Designing a minibinder for O-succinylbenzoic acid–CoA ligase

The target is O-succinylbenzoic acid–CoA ligase from Enterobacteriaceae, an enzyme of menaquinone biosynthesis. Its site is a largely nonpolar surface, rich in leucine and tryptophan, that spans helices and strands and includes several polar loop residues.

Target sequence, which may be only part of the enzyme: MTFNDWPWRHWRQRRGEALALRLNNQPLTWRELCARVDALASGFAAQGVMEGQGVALRAYNQPETLLAWLALLQCGARVLPLNPQLPAVLLQALLPALTMQHQLVLNGDVLPGIYRC

Starting binder, 72 residues: MEEEEEIIEYQKMFKSGINAIIKALEKFMSDDDDDSRHFIFFLIMLLKEDFDKYQKKIKKLLKKLLKKEKKQ

Backbone model:
């Protein structure tokens, strides 16, 4: 299945100007959502995220978390959302054991980071 | 017994990461039409499938970690 088969791309084609999401009370159409996801996915790919790789997404409930998750899926990544408060000792064991090649740490106001295992 | 309760607590923390994404999806979606709701259902199903796949591995790993910590 290619990314063009993902549902949000289907709704962009069919109803691109319809409202898809509200991020911090700002409306996004399907076209705008896809444009943001495309930009993030291109950035993640440039940082070395490749299809089939595992990415631990350490993030709180915030708009950027959803966008990052969709962008990682678009890259073809296996995404594992994690509570950012998990103890570091546990993370050090979990990430290699679950074959996570990257971690993305979101804190609501900085660009996503990529951590290689 | 105490180790089993720690495993449950860490699994709850792991599940809360998934729930944060689900809450974001529910909070930020438009209620305007069926397509937005179908989009959200699809994403929630995708999350739950991935969570189930990883949860068994995480439980086994937590048991290993607690055995290692028995040195303390």
């Amino acid at each position: 299945m290619t990314f063009n088969d993902w549902p949000w791309r289907h709704w962009r084609q069919r109803r691109g100007e319809a409202l898809a999401l509200r991020l911090n009370n700002q409306p996004l159409t399907w076209r705008e959502l896809c444009a943001r996801v495309d930009a993030l996915a291109s950035g993640f790919a440039a940082q070395g995220v490749m299809e089939g790789q595992g990415v631990a997404l350490r993030a709180y409930n915030q708009p950027e978390t959803l966008l990052a998750w969709l962008a990682l899926l678009q890259c073809g990544a296996r995404v594992l959302p994690l509570n950012p408060q998990l103890p570091a000792v546990l993370l050090q064991a979990l990430l290699p054991a679950l074959t996570m090649q990257h971690q993305l740490v979101l804190n609501g106001d900085v660009l996503p980071g990529i951590y290689r295992c | 017994m105490e180790e089993e309760e720690e495993i449950i607590e860490y699994q709850k923390m792991f599940k809360s990461g998934i729930n944060a994404i689900i809450k974001a999806l529910e909070k930020f979606m438009s209620d305007d039409d069926d397509d937005s709701r179908h989009f959200i259902f699809f994403l929630i199903m995708l999350l739950k499938e991935d969570f189930d796949k990883y949860q068994k591995k995480i439980k086994k790993l937590l048991k290993k970690l607690l055995k290692k910590e028995k040195k303390q």

Every structure and outcome described here is computed, and none has been measured.

The binder presents two helices joined by an acidic loop. Helix 1 runs from target Leu90 past Pro81 to Arg22, while helix 2 runs from target Trp11 past Trp69 to Leu98. Each design makes replacements in the current lead, which at first is the starting binder.

1. Problem: What does G17I+H38V do to the starting binder? Solution: It comes out behind in the prediction. Binder Gly17 grazes target Pro81, Leu82 and Asn83, while binder His38 has no lasting partner. The variant cannot be placed reliably on the target, perhaps because a branched side chain needs more room than glycine leaves.

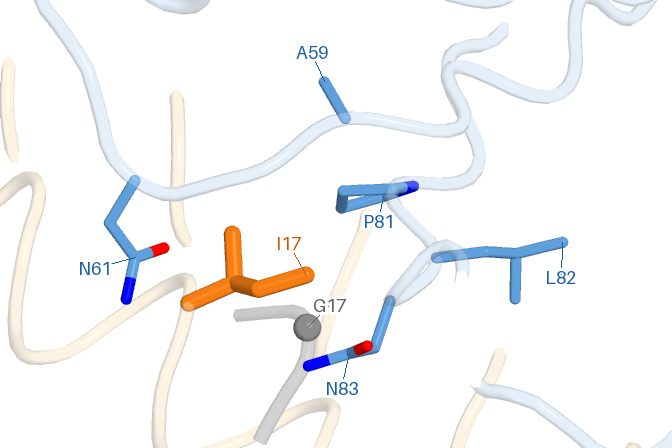
G17I beside target Pro81, Leu82 and Asn83, with the old side chain gray, the new one orange and target residues blue. The close-ups each come from a single predicted structure, whose polar contacts are dashed; a bond that most other predictions lack is treated as absent in the text.

2. Problem: How does I21S+F39W fare? Solution: This design is inferior by the score, and its placement is uncertain. Binder Ile21 originally rests against target Thr65, Trp69 and Pro81, and binder Phe39 among target Trp8, Trp11 and Trp30. Serine may surrender nonpolar contact, or tryptophan may crowd the aromatic cluster.

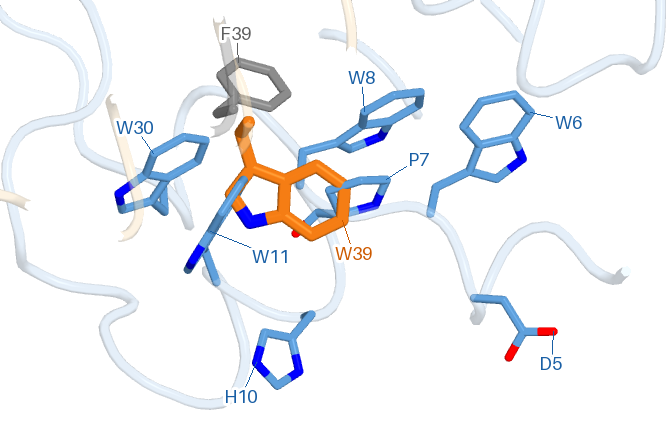
F39W, overlaid on the earlier pose, among target Pro7, Trp8, Trp11 and Trp30.

3. Problem: What follows from M13S+A20L? Solution: The pair is predicted to be deleterious. In the current lead, binder Met13 lies along target Asn83, Gln85 and Leu86, and binder Ala20 meets target Asn61. No dependable arrangement emerges afterward. Serine may cover too little of its loop, or leucine may be too bulky for alanine's place.

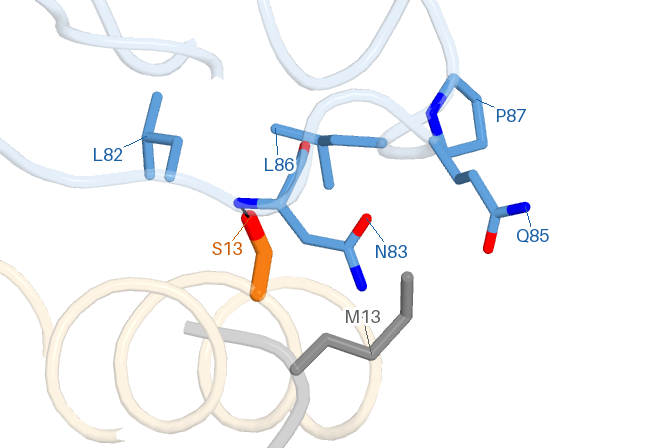
M13S beside target Asn83, Gln85 and Leu86.

4. Problem: Does G17L+L43F help or hurt? Solution: It falls behind in the prediction. Binder Leu43 normally touches target Trp69 and Leu70, and binder Gly17 sits by target Pro81. Both replacements add bulk where the chains already meet, so crowding is plausible, though the new complex is too uncertain to show it.

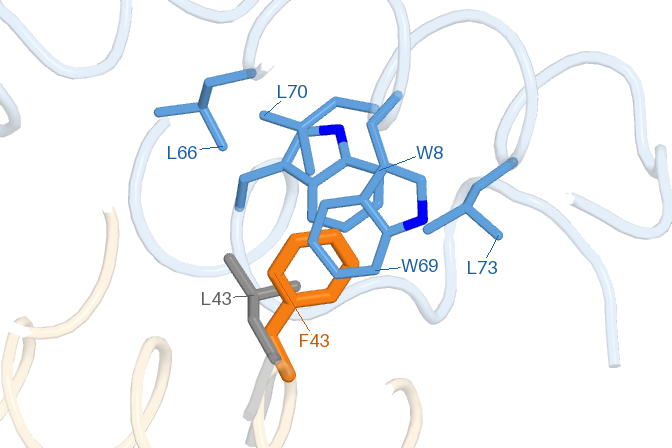
L43F, overlaid on the earlier pose, near target Trp8, Trp69 and Leu70.

5. Problem: Where does L25A+L43Q stand? Solution: By the score it is inferior. Binder Leu25 and Leu43 both contact target Trp69, along with target Leu66 and Leu70 respectively. The variant finds no convincing fit. Shortening one leucine and making the other polar probably leaves this oily patch poorly covered.

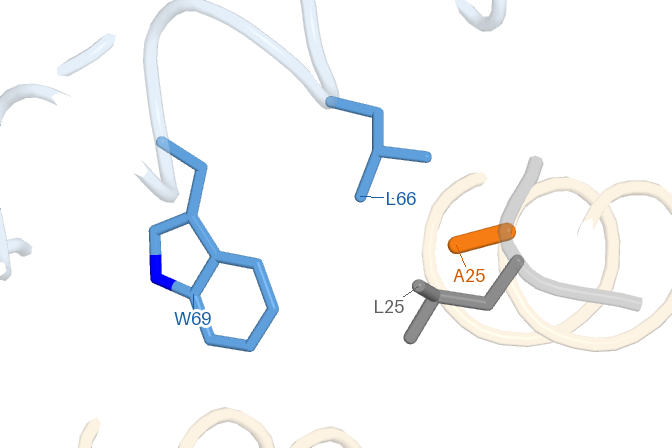
L25A, overlaid on the earlier pose, beside target Leu66 and Trp69.

6. Problem: What is the effect of D32Q+K57L? Solution: It is predicted to be about neutral, so the starting binder remains the current lead. Binder Gln32 hydrogen-bonds to the backbone of target Ala20, where aspartate has no steady partner. Binder Leu57 touches target Leu98 as lysine does, suggesting that either carbon chain serves. An extra hydrogen bond need not bring a gain.

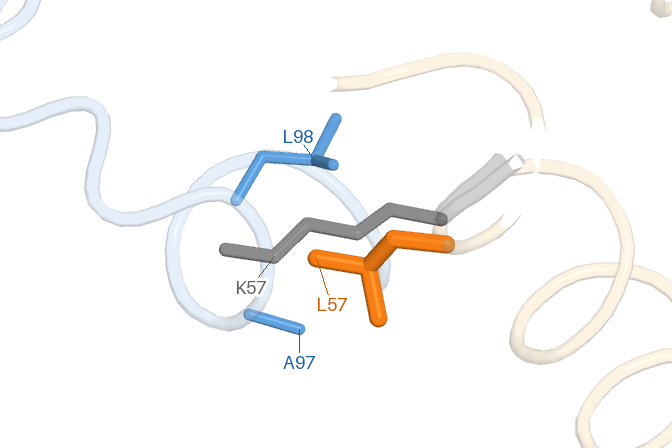
K57L beside target Ala97 and Leu98.

7. Problem: How does E9L+D34N compare? Solution: It comes out far ahead in the prediction and becomes the current lead. Neither position holds a steady target contact before or after, so direct contacts do not explain the gain. Elsewhere, binder Phe28 picks up target Asn61, and binder Met29 reaches target Leu21 and Leu66. Removing two negative charges from acidic stretches might help the binder settle.

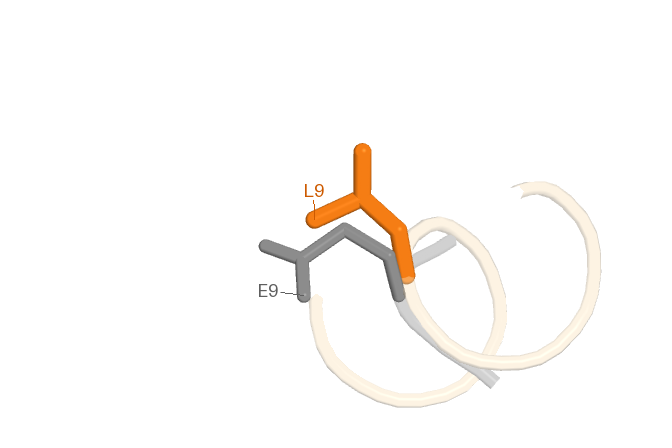
E9L, with no target residue near enough to draw.

8. Problem: What happens with M13T+L61Y? Solution: The design is far inferior by the score. Binder residue 13 keeps target Leu86 but trades Gln85 for Asn83, while binder residue 61 keeps target Leu94 and Ala97 but loses Leu98. Binder Tyr10, Leu62 and Leu65 also let go of target Pro87, Leu90 and Ala93, respectively. The larger tyrosine may lift this end of the binder, though threonine could contribute.

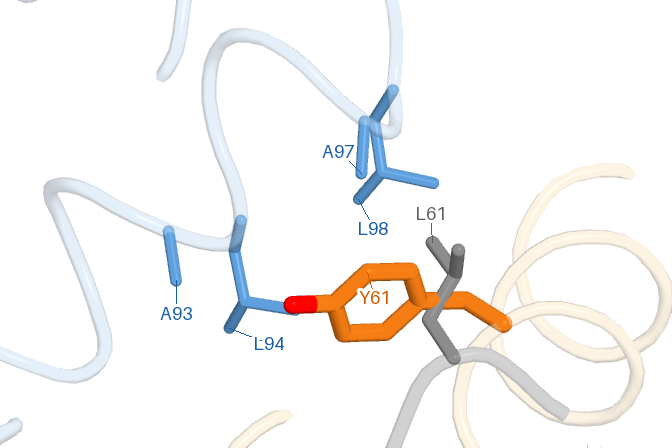
L61Y beside target Ala93, Leu94, Ala97 and Leu98.

9. Problem: What does M13G+F39M bring? Solution: Together they are predicted to be strongly deleterious, and the new contacts cannot be trusted. Glycine removes the binder side chain that covers target Gln85 and Leu86, and tends to loosen helices. Methionine replaces the ring facing target Pro7, Trp8, Trp11 and Trp30. This design cannot separate the two effects.

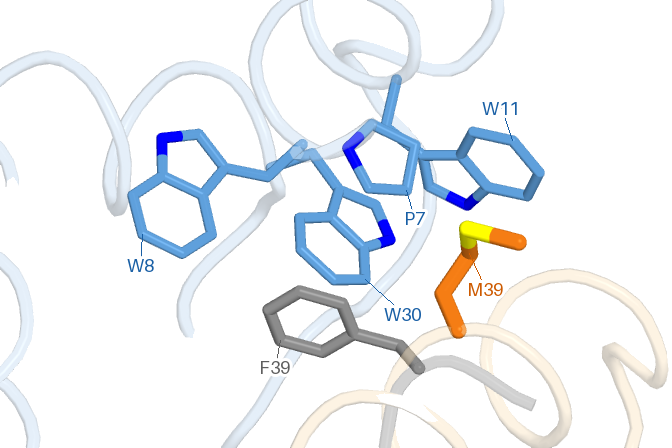
F39M among target Pro7, Trp8, Trp11 and Trp30.

10. Problem: How does K23R+L43K turn out? Solution: It lands far behind in the prediction, with no clear docking position. Binder Lys23 only brushes target Asn61, and arginine preserves its charge. The likelier cause is binder Lys43, which brings a charge to where leucine meets the nonpolar target Trp69 and Leu70.

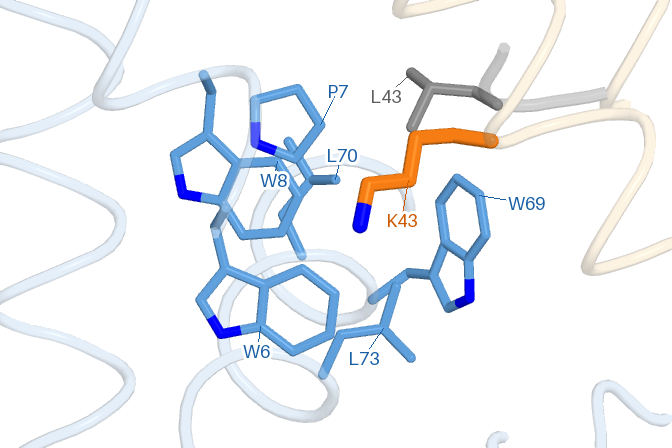
L43K, overlaid on the earlier pose, near target Trp8, Trp69 and Leu70.

11. Problem: Which way does D35W+K57I move the design? Solution: The result is far inferior by the score, and its geometry is unresolved. Binder Asp35 forms a salt bridge with target Arg15 that tryptophan cannot make. That loss seems the stronger explanation, since binder position 57, beside target Leu98, accepts leucine in design 6, although isoleucine suits a helix less well.

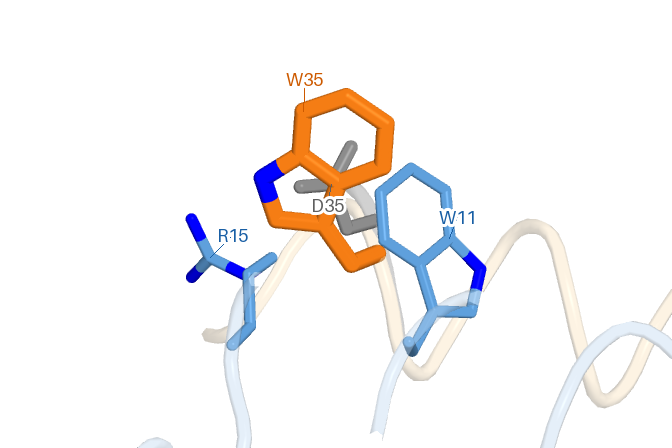
D35W beside target Trp11 and Arg15.

12. Problem: What comes of L25I+F28Y? Solution: The pair is predicted to be beneficial and is carried into the current lead. Binder Ile25 keeps target Trp69 and releases Leu66. Binder Tyr28 loses target Asn61 but retains Gln62, Pro63 and the backbone hydrogen bond to Arg22. Binder Phe39 and Phe42 also shift from target Pro7 toward Phe3. Tyrosine's hydroxyl may suit its partly polar surroundings, but neither replacement is tested alone.

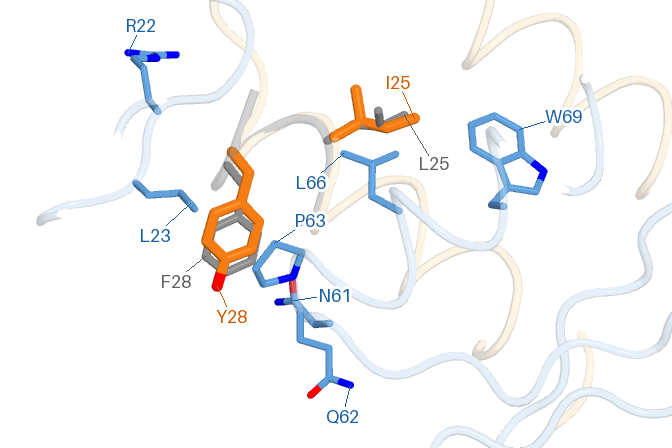
L25I+F28Y near target Arg22, Gln62, Pro63, Leu66 and Trp69.

13. Problem: How does A20K+F39L perform? Solution: The prediction puts it far behind and offers no credible complex. In the current lead, binder Ala20 touches target Ala59, and binder Phe39 meets target Phe3, Trp6, Trp8, Trp11 and Trp30. A long, charged lysine may not fit the first spot, and leucine may fill the second poorly.

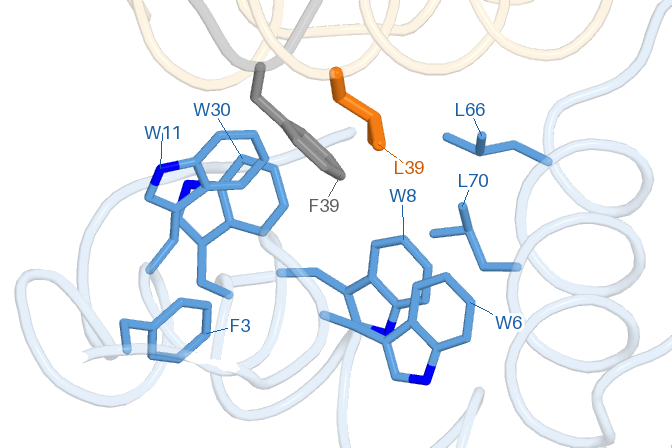
F39L among target Phe3, Trp6, Trp8, Trp11 and Trp30.

14. Problem: What is the verdict on D32G+L46I? Solution: It is roughly level by the score and is not kept. Binder position 32 gives up a glancing touch on target Leu19, and binder Ile46 preserves leucine's contact with target Phe3. New polar links from binder Asp35 and Ser36 to target Arg15 may offset aromatic contacts lost by binder Phe39 and Phe42.

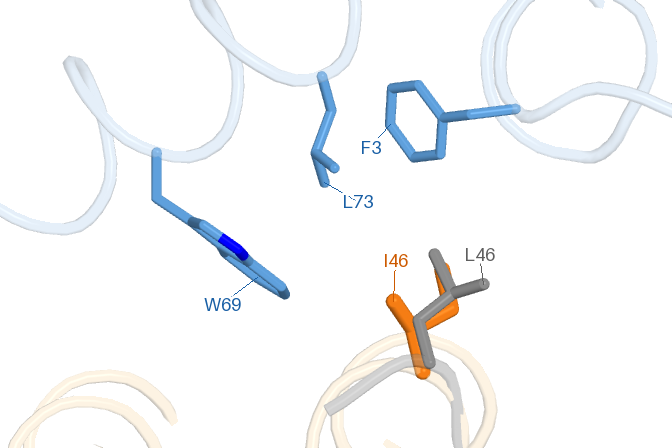
L46I near target Phe3, Trp69 and Leu73.

15. Problem: Where does Y28I+F39L land? Solution: It is predicted to be strongly deleterious, and its position on the target is left in doubt. The binder loses one ring against target Gln62 and Pro63 and another in the tryptophan cluster. Leucine at binder position 39 now appears in two large setbacks, which casts suspicion on it without isolating it.

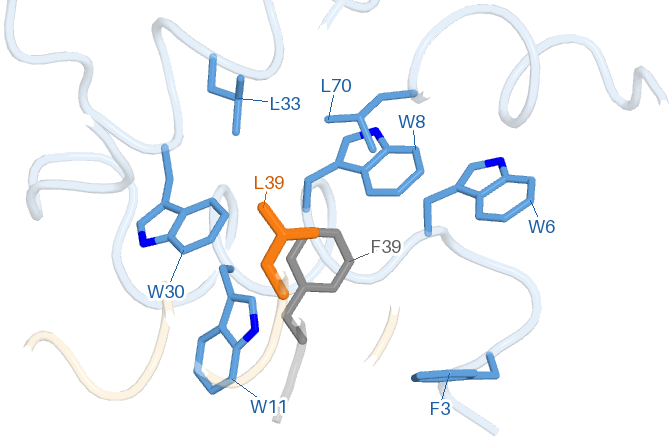
F39L near target Trp8, Trp11, Trp30 and Leu33.

16. Problem: What results from Y10F+F39M? Solution: This design is superior by the score and becomes the current lead. Binder residue 10 moves from target Pro87 and Leu90 to Leu82, Leu86, Leu94 and Leu98, as binder Phe14 shifts to target Leu80 and Pro81. Losing the hydroxyl plausibly lets the ring nestle among leucines. Binder Met39 keeps target Trp8, Trp11 and Trp30, trading Phe3 and Trp6 for Pro7. Its acceptance here points toward M13G as the trouble in design 9, although the backgrounds differ.

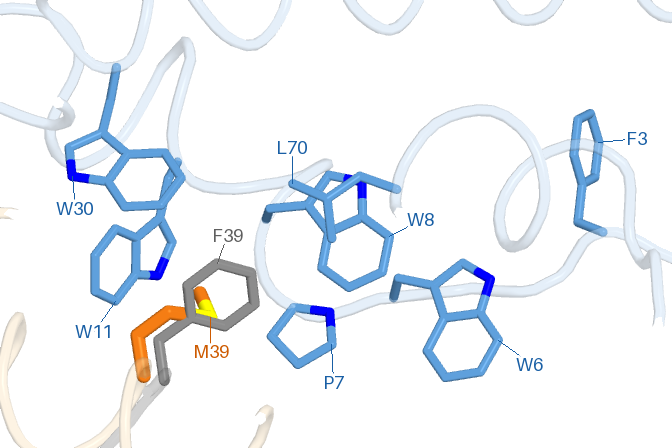
F39M near target Phe3, Pro7, Trp8, Trp11 and Trp30.

17. Problem: How does M13S+M39K measure up? Solution: It comes out behind in the prediction. Binder Ser13 keeps target Leu86 and the backbone link to Asn83, but exchanges packing against that asparagine for another hydrogen bond. Binder Lys39 holds target Trp11 and Trp30 while losing Pro7 and Trp8. Reduced nonpolar coverage at either position could account for the result.

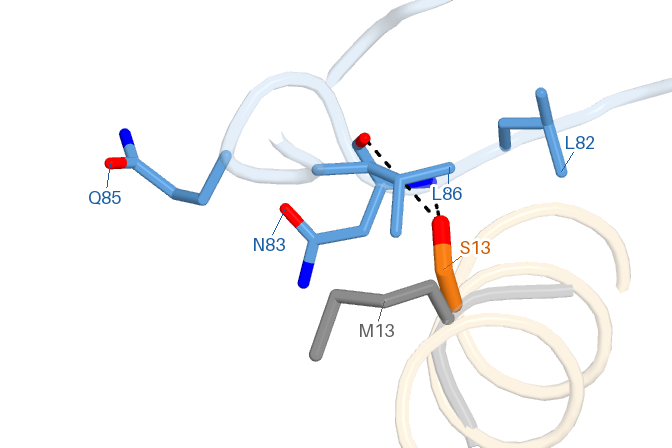
M13S beside target Leu82, Asn83, Gln85 and Leu86.

The best overall is design 16, which carries E9L+Y10F+L25I+F28Y+D34N+F39M. It comes out far ahead of the start in the prediction, with a confidently modelled interface.

Final sequence: MEEEEEIILFQKMFKSGINAIIKAIEKYMSDDDNDSRHMIFFLIMLLKEDFDKYQKKIKKLLKKLLKKEKKQ

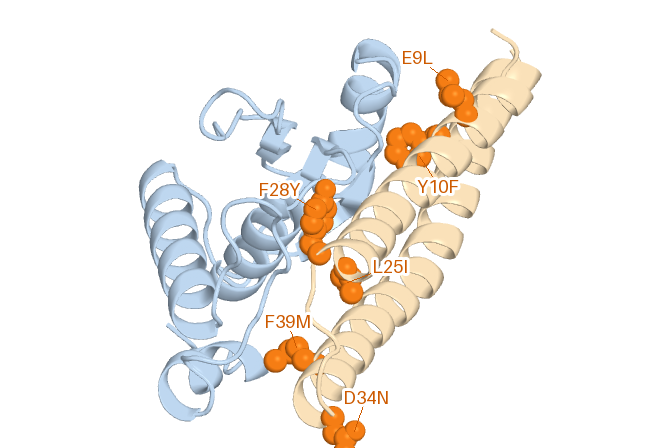
The final complex, with the target pale blue, the binder pale orange and side chains that differ from the start as orange spheres.

The predictions favor nonpolar side chains fitted to three target patches. Binder Phe10, Met13 and Phe14 cover the leucine-rich region around target Leu80 to Leu86. Binder Ile21, Leu43 and Leu47 gather on target Trp69. Methionine or phenylalanine at binder position 39 meets target Trp8, Trp11 and Trp30. At the polar margins, the predictions favor an aromatic binder residue 28, whose backbone pairs with target Arg22, and binder Asp35 opposite target Arg15. They also favor uncharged Leu9 and Asn34 together in the binder, for reasons that remain unclear.

Because the replacements come in pairs, the warnings are inferences. In the binder, the predictions argue against bulk at positions 17, 20 and 61, a shortened Met13, polar or charged residues at 21, 39 and 43, leucine or tryptophan at 39, and loss of the acid at 35.